# Substitutions in a nanobody against the IAA19 PB1 domain

The starting design was a 120-residue nanobody set against acidic and hydrophobic patches on the PB1 domain of auxin-responsive protein IAA19 from Arabidopsis thaliana. All structures and binding effects here were computed, not measured in a laboratory.

Target: LGYVKVSMDGVPYLRKMDLGSSQGYDDLAFALDKLFGFRGIGVALKDGDNCEYVTIYEDKDGDWMLAGDVPWGMFLESCKRLRIMKRSD

Starting nanobody: QVQLQESGGGLVQAGGSLRLSCAASGRTDDTKYYAWFRQTPGKEREFVAAISSSGDRTLYADSVKGRLTISRGNAKNTVSLQMNVLKPDDTAVYYCAAIVKRFIKSTWYWGQGTQVTVSS

Backbone model:
């Protein structure tokens, strides 16, 4: 099962999602938007420079990585959890 | 900075085998993954395979599973791609790549590429 915990900065609850049900980063972006009320998270995955949030994940080595920086299959194999992180201004 | 040099490309008959090598030099201690990509003219680079720096995790594109094998080479700081049962569709320039992580972003470093041509 590809279930992972997803947090969003400023939100007091965690969500879970099945990464195995997504077919790529486009699907992931849409799923994240649904989980947190369509707050522009999907746009952040595709164009993080123009968005309030950036989506990062913790991999199996304990390193935080930017979602989208690696091929989808590498992300699936390595992702332990996701964090929708508020950008610093 | 890591520097990458591919070798082992060439002409091979369909159904044949070829082993590619990638020699990594320079700064290699911060490399998280090594990978192979391939590219045909007019198309974007296609992911082929990746291996963690330690060698204990591997990943393959579905199109190459069971035919291509990525491994750490016998020589220090090398990565190999064993290519079996080659098809004309495997004809491409093959690039070695290294993923170096800085903060949350990854930086990709690329070799020059080595041509693989599979004849029928």
């Amino acid at each position: 099962l590809g279930y992972v915990k997803v947090s969003m900065d400023g939100v007091p609850y965690l969500r879970k999602m099945d990464l195995g049900s997504s077919q790529g980063y486009d699907d992931l972006a849409f799923a994240l938007d649904k989980l947190f009320g369509f707050r522009g998270i999907g746009v952040a995955l595709k164009d993080g420079d123009n968005c309030e949030y950036v989506t990062i994940y913790e991999d199996k080595d304990g390193d935080w990585m930017l979602a989208g920086d690696v091929p989808w299959g590498m992300f699936l194999e390595s992702c332990k959890r996701l964090r929708i992180m508020k950008r610093s201004d | 900075q890591v520097q990458l040099q591919e070798s082992g490309g060439g002409l091979v008959q369909a159904g044949g085998s070829l082993r590619l090598s990638c020699a990594a030099s320079g700064r290699t201690d911060d490399t998280k993954y090594y990978a192979w990509f391939r590219q045909t003219p007019g198309k974007e680079r296609e992911f082929v395979a990746a291996i963690s720096s330690s060698g204990d995790r591997t990943l393959y594109a579905d199109s190459v599973k069971g035919r291509l094998t990525i491994s750490r080479g016998n020589a220090k700081n090398t990565v190999s791609l064993q290519m079996n049962v080659l098809k004309p569709d495997d004809t491409a320039v093959y690039y070695c790549a290294a993923i170096v992580k800085r903060f949350i972003k990854s930086t990709w470093y690329w070799g020059q590429g080595t041509q693989v041509t599979v004849s029928s």

Numbering runs sequentially along each chain, and residues belong to the nanobody unless marked as the target's.

In CDR1, Lys32 formed salt bridges with target Asp59, Asp61 and Asp63, while CDR2's Arg57 also paired with target Asp61. Tyr33, Ala50, Leu59 and framework Phe47 surrounded target Met74. In CDR3, Lys101 and Ile104 lay along target strand residues Asp63 to Leu66, and Ser106 and Trp108 met the following loop.

## 1. Lys32Leu

Computed binding fell sharply. Leucine removed the positive charge facing target Asp59, Asp61 and Asp63, probably leaving that acidic cluster poorly compensated. The mutant could not be placed reliably, so its new contacts were unknown.

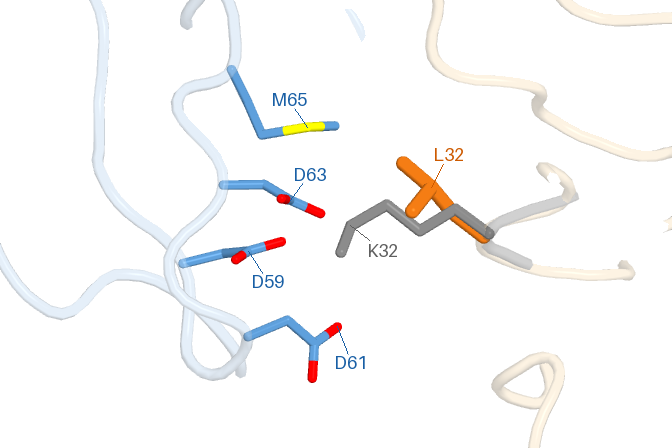
Lys32Leu overlaid on the earlier pose, with the old side chain gray, the new one orange, and target Asp59, Asp61, Asp63 and Met65 blue. In every panel, a dashed line is a polar contact in that particular model; the text goes by what most predictions agree on, which may be fewer bonds.

## 2. Ala50Leu and Arg57Glu

This CDR2 pair left computed binding about level. Leu50 reached target Pro71 as well as Met74, and Glu57 traded arginine's salt bridge with target Asp61 for one with target Lys60. The pose shifted, apparently balancing gains against losses.

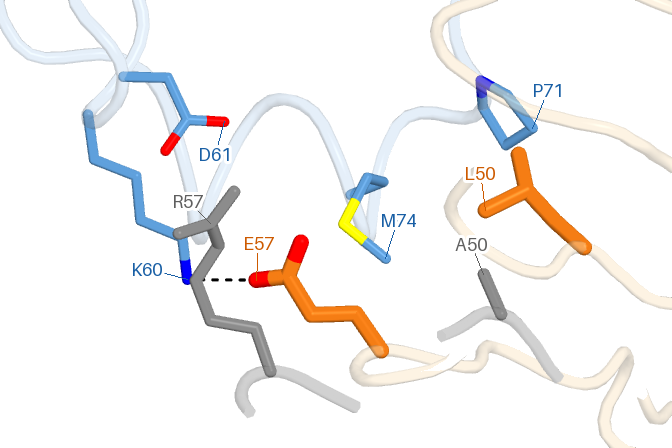
Ala50Leu and Arg57Glu with target Lys60, Asp61, Pro71 and Met74.

## 3. Lys32His and Ile104Leu

Computed binding went down with this pair. No dependable pose emerged to show what replaced Lys32's salt bridges or Ile104's strand contacts. Histidine, short and mostly neutral, was a plausible cause, but neither substitution was isolated.

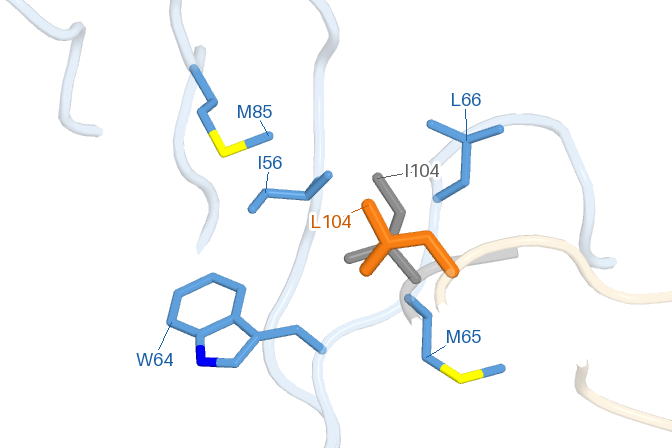
Ile104Leu beside target Ile56, Trp64 and Leu66.

## 4. Tyr33Leu

This CDR1 substitution lowered computed binding. Tyrosine had rested against target Met74, whereas leucine only grazed it, and Ala50 lost its contact there too. An aromatic ring probably suited the methionine better than a shorter aliphatic group.

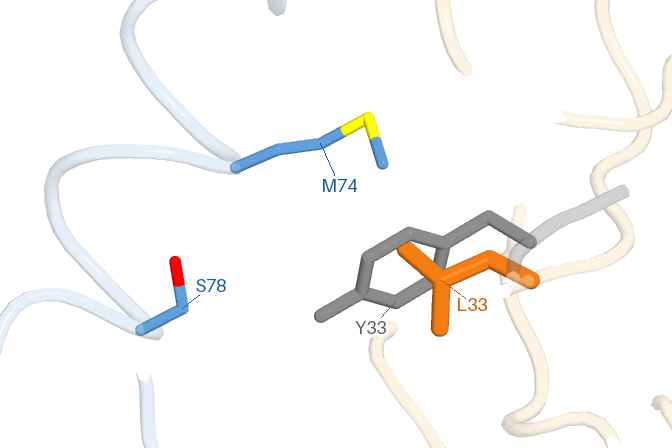
Tyr33Leu with target Met74 and Ser78.

## 5. Lys32Arg and Arg57Gln

The result was a drop in computed binding. Arg32 kept the charge but bridged only to target Asp63, and Gln57 lay against target Lys60 and Asp61 without a salt bridge. Charge placement may have mattered, though either substitution could have been responsible.

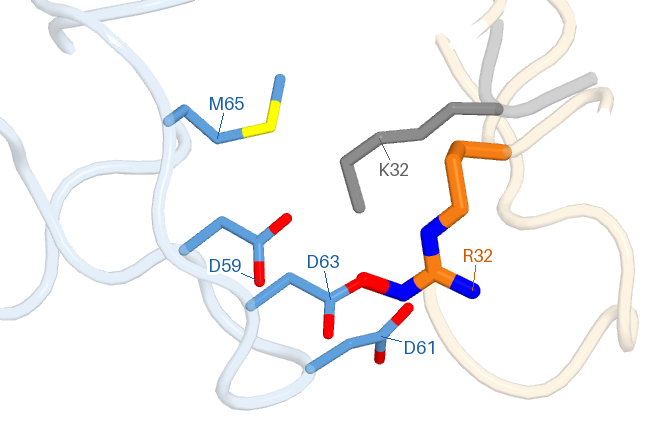
Lys32Arg with target Asp59, Asp61, Asp63 and Met65.

## 6. Leu59Val and Ser106Asp

Computed binding hardly moved, so the starting design remained the incumbent. Val59 preserved leucine's contacts with target Gly73, Met74 and Glu77. Asp106 lost a backbone hydrogen bond to target Asp69 and brought a like charge near it, perhaps offset by a new salt bridge from Lys101 to target Asp63.

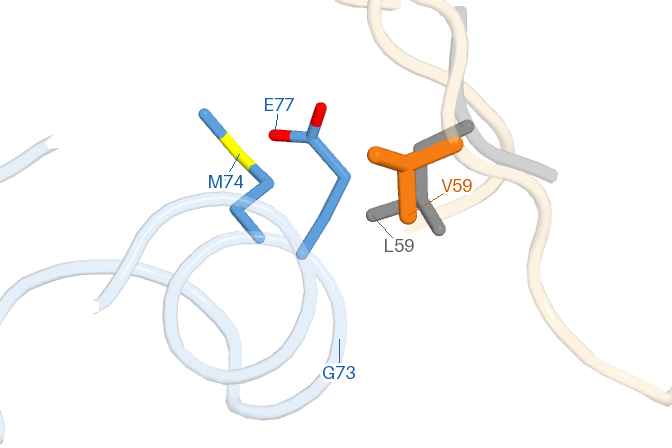
Leu59Val beside target Gly73, Met74 and Glu77.

## 7. Gly55Thr and Ser106Ala

Computed binding went up, making this mutant the incumbent. Where CDR2's Gly55 had no steady contact, threonine touched and hydrogen-bonded to target Asp61. Ala106 retained the bond to target Asp69, which came from the backbone and needed no serine hydroxyl.

Tyr33 and Ser52 also gained hydrogen bonds to target Asp59 and Asp61, respectively. This richer polar network may explain the gain, although the substitutions were not tested separately.

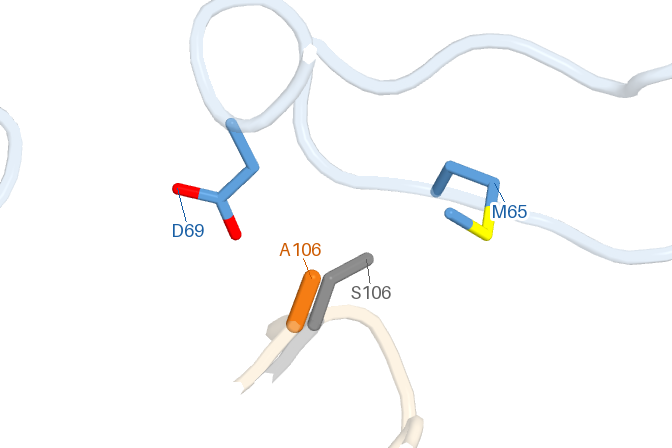
Ser106Ala with target Met65 and Asp69.

## 8. Ser54Leu and Ile104Phe

Against the new incumbent, computed binding was essentially unchanged. Ser54 had only brushed target Asp61, and leucine found no steady partner. Phe104 kept isoleucine's contacts and added target Met85, suggesting room for bulk but little reward for it.

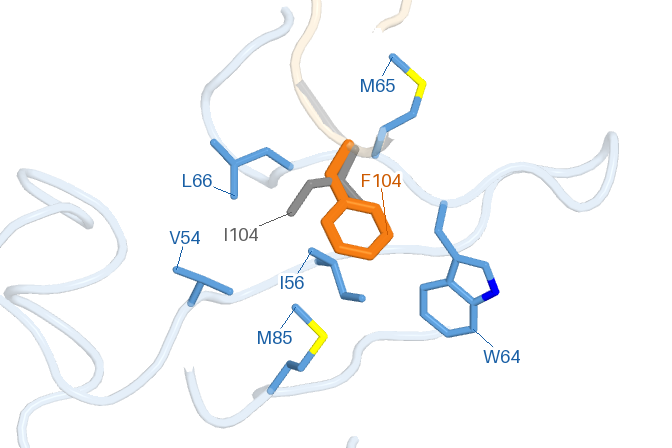
Ile104Phe among target Ile56, Trp64, Leu66 and Met85.

## 9. Arg57Pro and Leu59Tyr

These substitutions made little difference to computed binding. Pro57 stayed against target Lys60 but lost arginine's hydrogen bond there and its salt bridge with target Asp61. Tyr59 kept leucine's helix contacts and also reached target Lys60, possibly compensating.

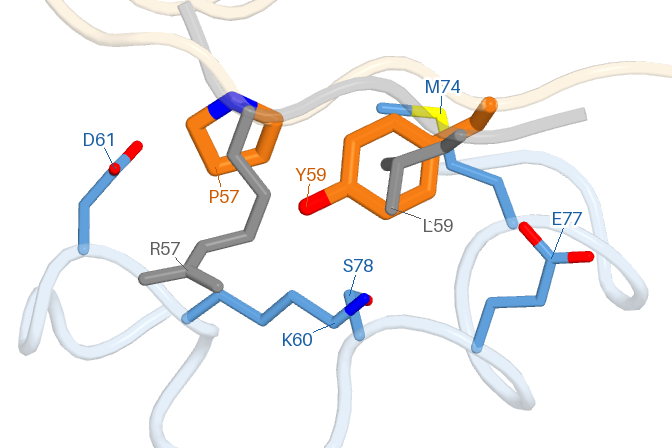
Arg57Pro and Leu59Tyr with target Lys60, Asp61, Met74 and Glu77.

## 10. Ala50His and Ser52Thr

Computed binding held steady. His50 touched target Met74 as alanine had, while Thr52 lost serine's hydrogen bond to target Asp61. The bonds from Tyr33 and Thr55 disappeared too, and the contacts did not clearly explain why this cost so little.

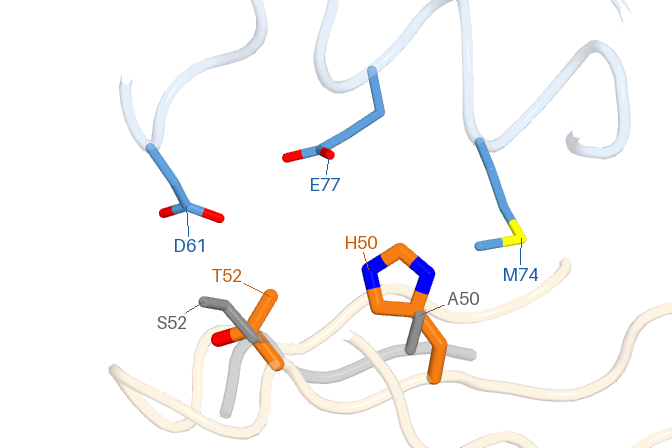
Ala50His and Ser52Thr with target Asp61, Met74 and Glu77.

## 11. Leu59Thr and Ile104Leu

This mutant roughly matched the incumbent in computed binding. Thr59 let go of target Ser78 and Leu104 of target Met65, while Lys105 gained a salt bridge with target Asp69. Leucine seemed an adequate hydrophobic replacement at 104, pointing to histidine as the problem in mutant 3.

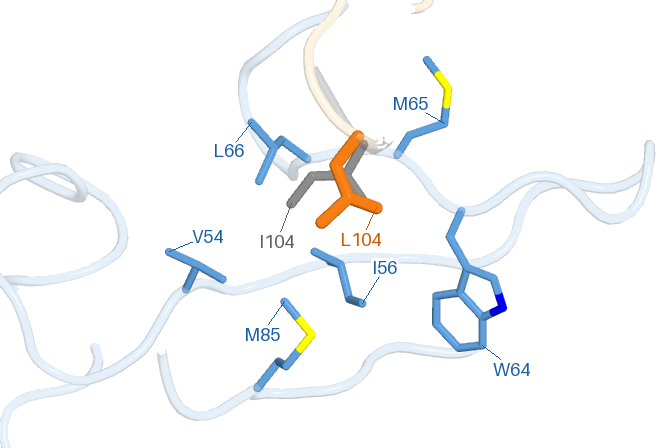
Ile104Leu among target Ile56, Trp64, Met65 and Leu66.

## 12. Tyr33Arg and Leu59Gln

Together these reduced computed binding. Arg33 formed salt bridges with target Asp59 and Asp61 but gave up tyrosine's contact with target Met74. Gln59 added hydrogen bonds to the target helix. The new polar contacts may not have repaid the loss of hydrophobic cover.

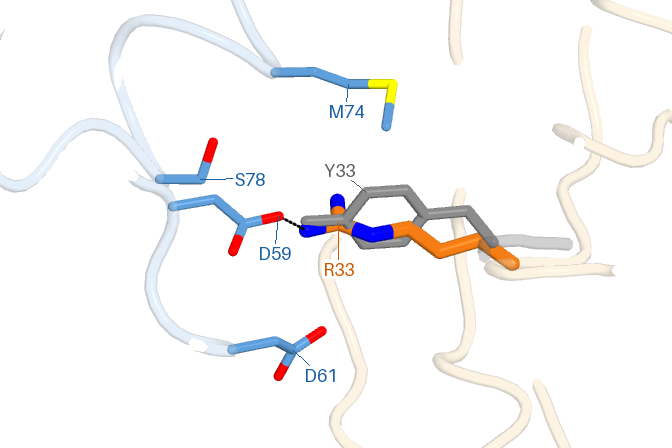
Tyr33Arg with target Asp59, Asp61 and Met74.

## 13. Tyr33Leu, Leu59His, Lys101Met and Lys105Arg

Computed binding declined. Leu33 lost the hydrogen bond to target Asp59, and Met101 the one to target Trp64's backbone, as neither side chain can donate one. His59 bonded to target Glu77, and Arg105 bridged to target Asp69. Tyr33Leu was a suspect, having already hurt alone.

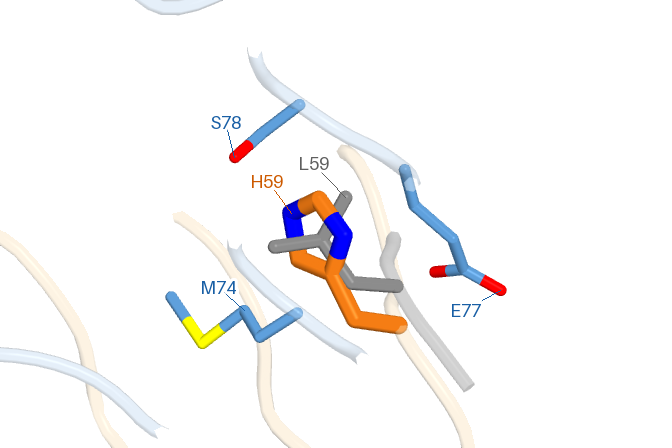
Leu59His beside target Met74, Glu77 and Ser78.

## 14. Trp108Phe

This CDR3 substitution raised computed binding and was carried forward. Phenylalanine stayed against target Val70 and Pro71 but lost tryptophan's hydrogen bond to the backbone of target Asp69. Meanwhile, Lys105 settled against target Leu66 and formed a salt bridge with target Asp69. The smaller ring may have let the loop seat more comfortably.

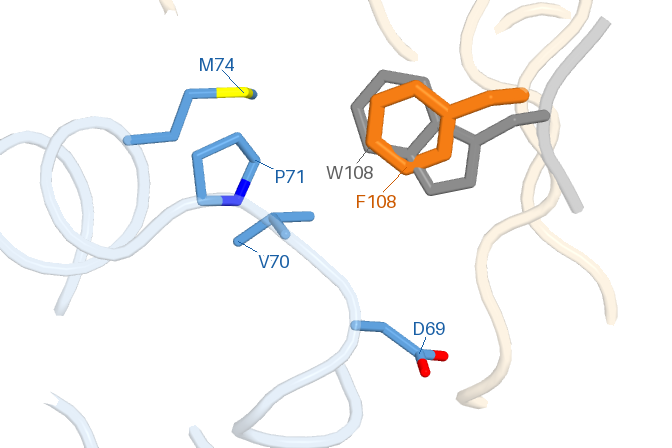
Trp108Phe with target Asp69, Val70 and Pro71.

## 15. Ser54Arg and Ile104Leu

No clear change in computed binding followed. Unlike serine, Arg54 bonded to the backbone of target Asp61 and bridged to target Asp63, while Leu104 lost touch with target Met65. Extra charge may have added little where Lys32 already served the acidic cluster.

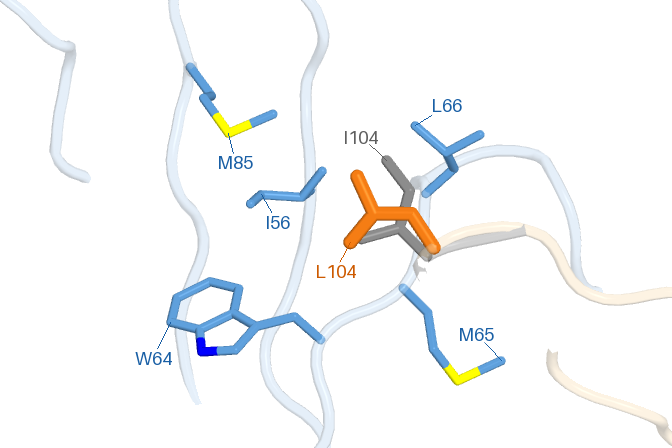
Ile104Leu with target Ile56, Trp64, Met65 and Leu66.

## 16. Ser54Gly, Phe103Lys, Ile104Met and Phe108Tyr

This combination sent computed binding down. Positions 54 and 103 had little contact before or after, and Met104 kept the backbone bond to target Leu66. Tyr108 hydrogen-bonded to target Asp69's backbone but left target Val70 and Pro71. That lost hydrophobic contact was one possible cause among several.

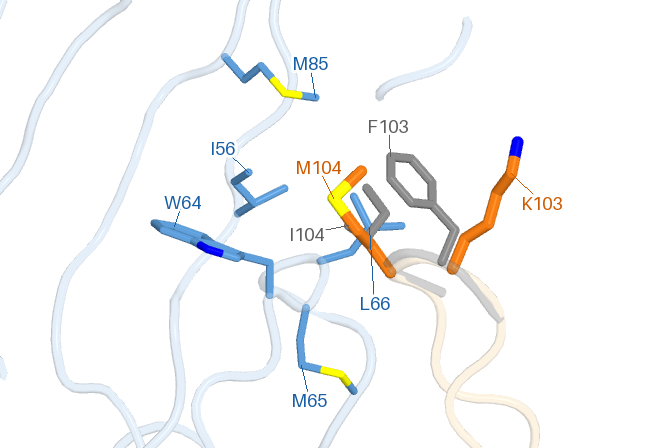
Ile104Met and Phe103Lys with target Ile56, Trp64 and Met85.

## 17. Ser54Arg, Arg57Leu, Leu59Phe and Ile104Leu

Computed binding stayed near the incumbent's. Leu57 gave up arginine's polar bonds, Arg54 bonded to the backbone of target Asp61, and Phe59 added contact with target Met74. Leu104 preserved most of its strand contacts. The exchanges appeared to cancel.

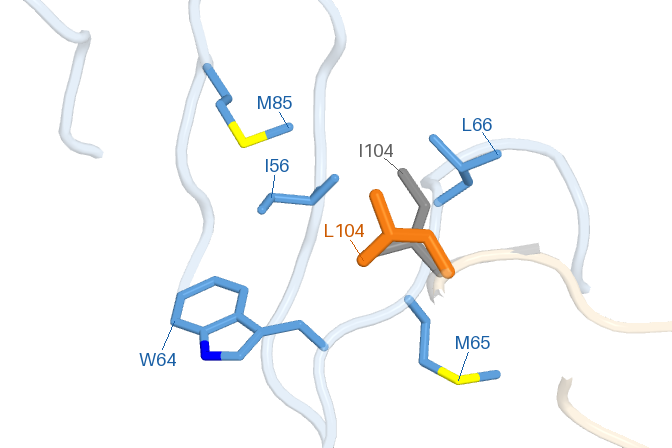
Ile104Leu near target Ile56, Trp64, Leu66 and Met85.

## 18. Arg57His, Phe103Arg, Lys105Arg and Thr107Ile

Computed binding rose, and this mutant became the incumbent. His57 replaced the salt bridge to target Asp61 with a hydrogen bond. Arg105 kept lysine's bridge to target Asp69 and also lay against that residue. Position 103 still only skimmed target Trp64, and 107 still had no steady contact. A more positive CDR3 may have suited the acidic surface, but no single substitution could be credited.

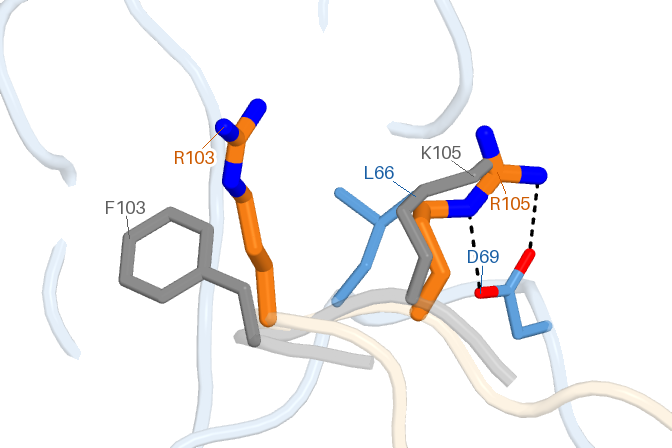
Lys105Arg and Phe103Arg with target Leu66 and Asp69.

## The final design and what the predictions favored

Mutant 18 was the best overall, with computed binding far above the start and a confidently predicted interface. It carried Gly55Thr, Arg57His, Phe103Arg, Lys105Arg, Ser106Ala, Thr107Ile and Trp108Phe.

Final nanobody: QVQLQESGGGLVQAGGSLRLSCAASGRTDDTKYYAWFRQTPGKEREFVAAISSSTDHTLYADSVKGRLTISRGNAKNTVSLQMNVLKPDDTAVYYCAAIVKRRIRAIFYWGQGTQVTVSS

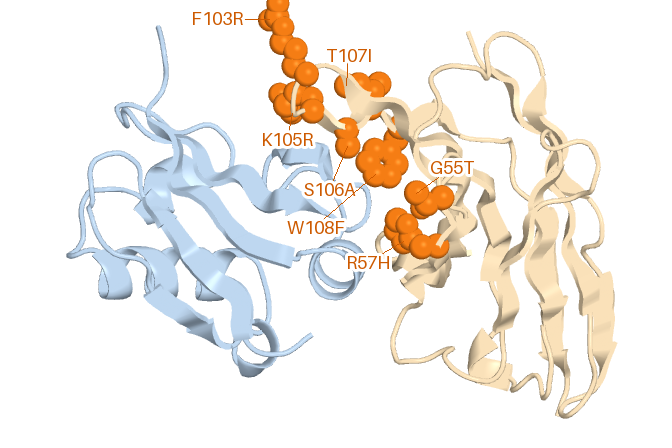
The final complex, with the target pale blue, the nanobody pale orange and side chains that differ from the start as orange spheres.

At target Asp59, Asp61 and Asp63, the predictions favored lysine at 32, supported by hydrogen-bonding side chains at 52, 55 and 57. Around target Val70, Pro71 and Met74, they favored aromatic cover from Tyr33 and Phe108, alongside Phe37 and Phe47, which were never varied.

Along the target strand, the preferred arrangement kept Lys101 and a hydrophobic residue at 104, whose backbone bonded to target Leu66. A positive side chain at 105 and the backbone of Ala106 engaged target Asp69.

Positions 50, 54, 57 and 59 tolerated varied chemistry, and extra contacts there did not reliably raise computed binding. The predictions argued against replacing Lys32 or Tyr33 and, less certainly, against trading hydrophobic contact near target Pro71 and Met74 for additional polar bonds.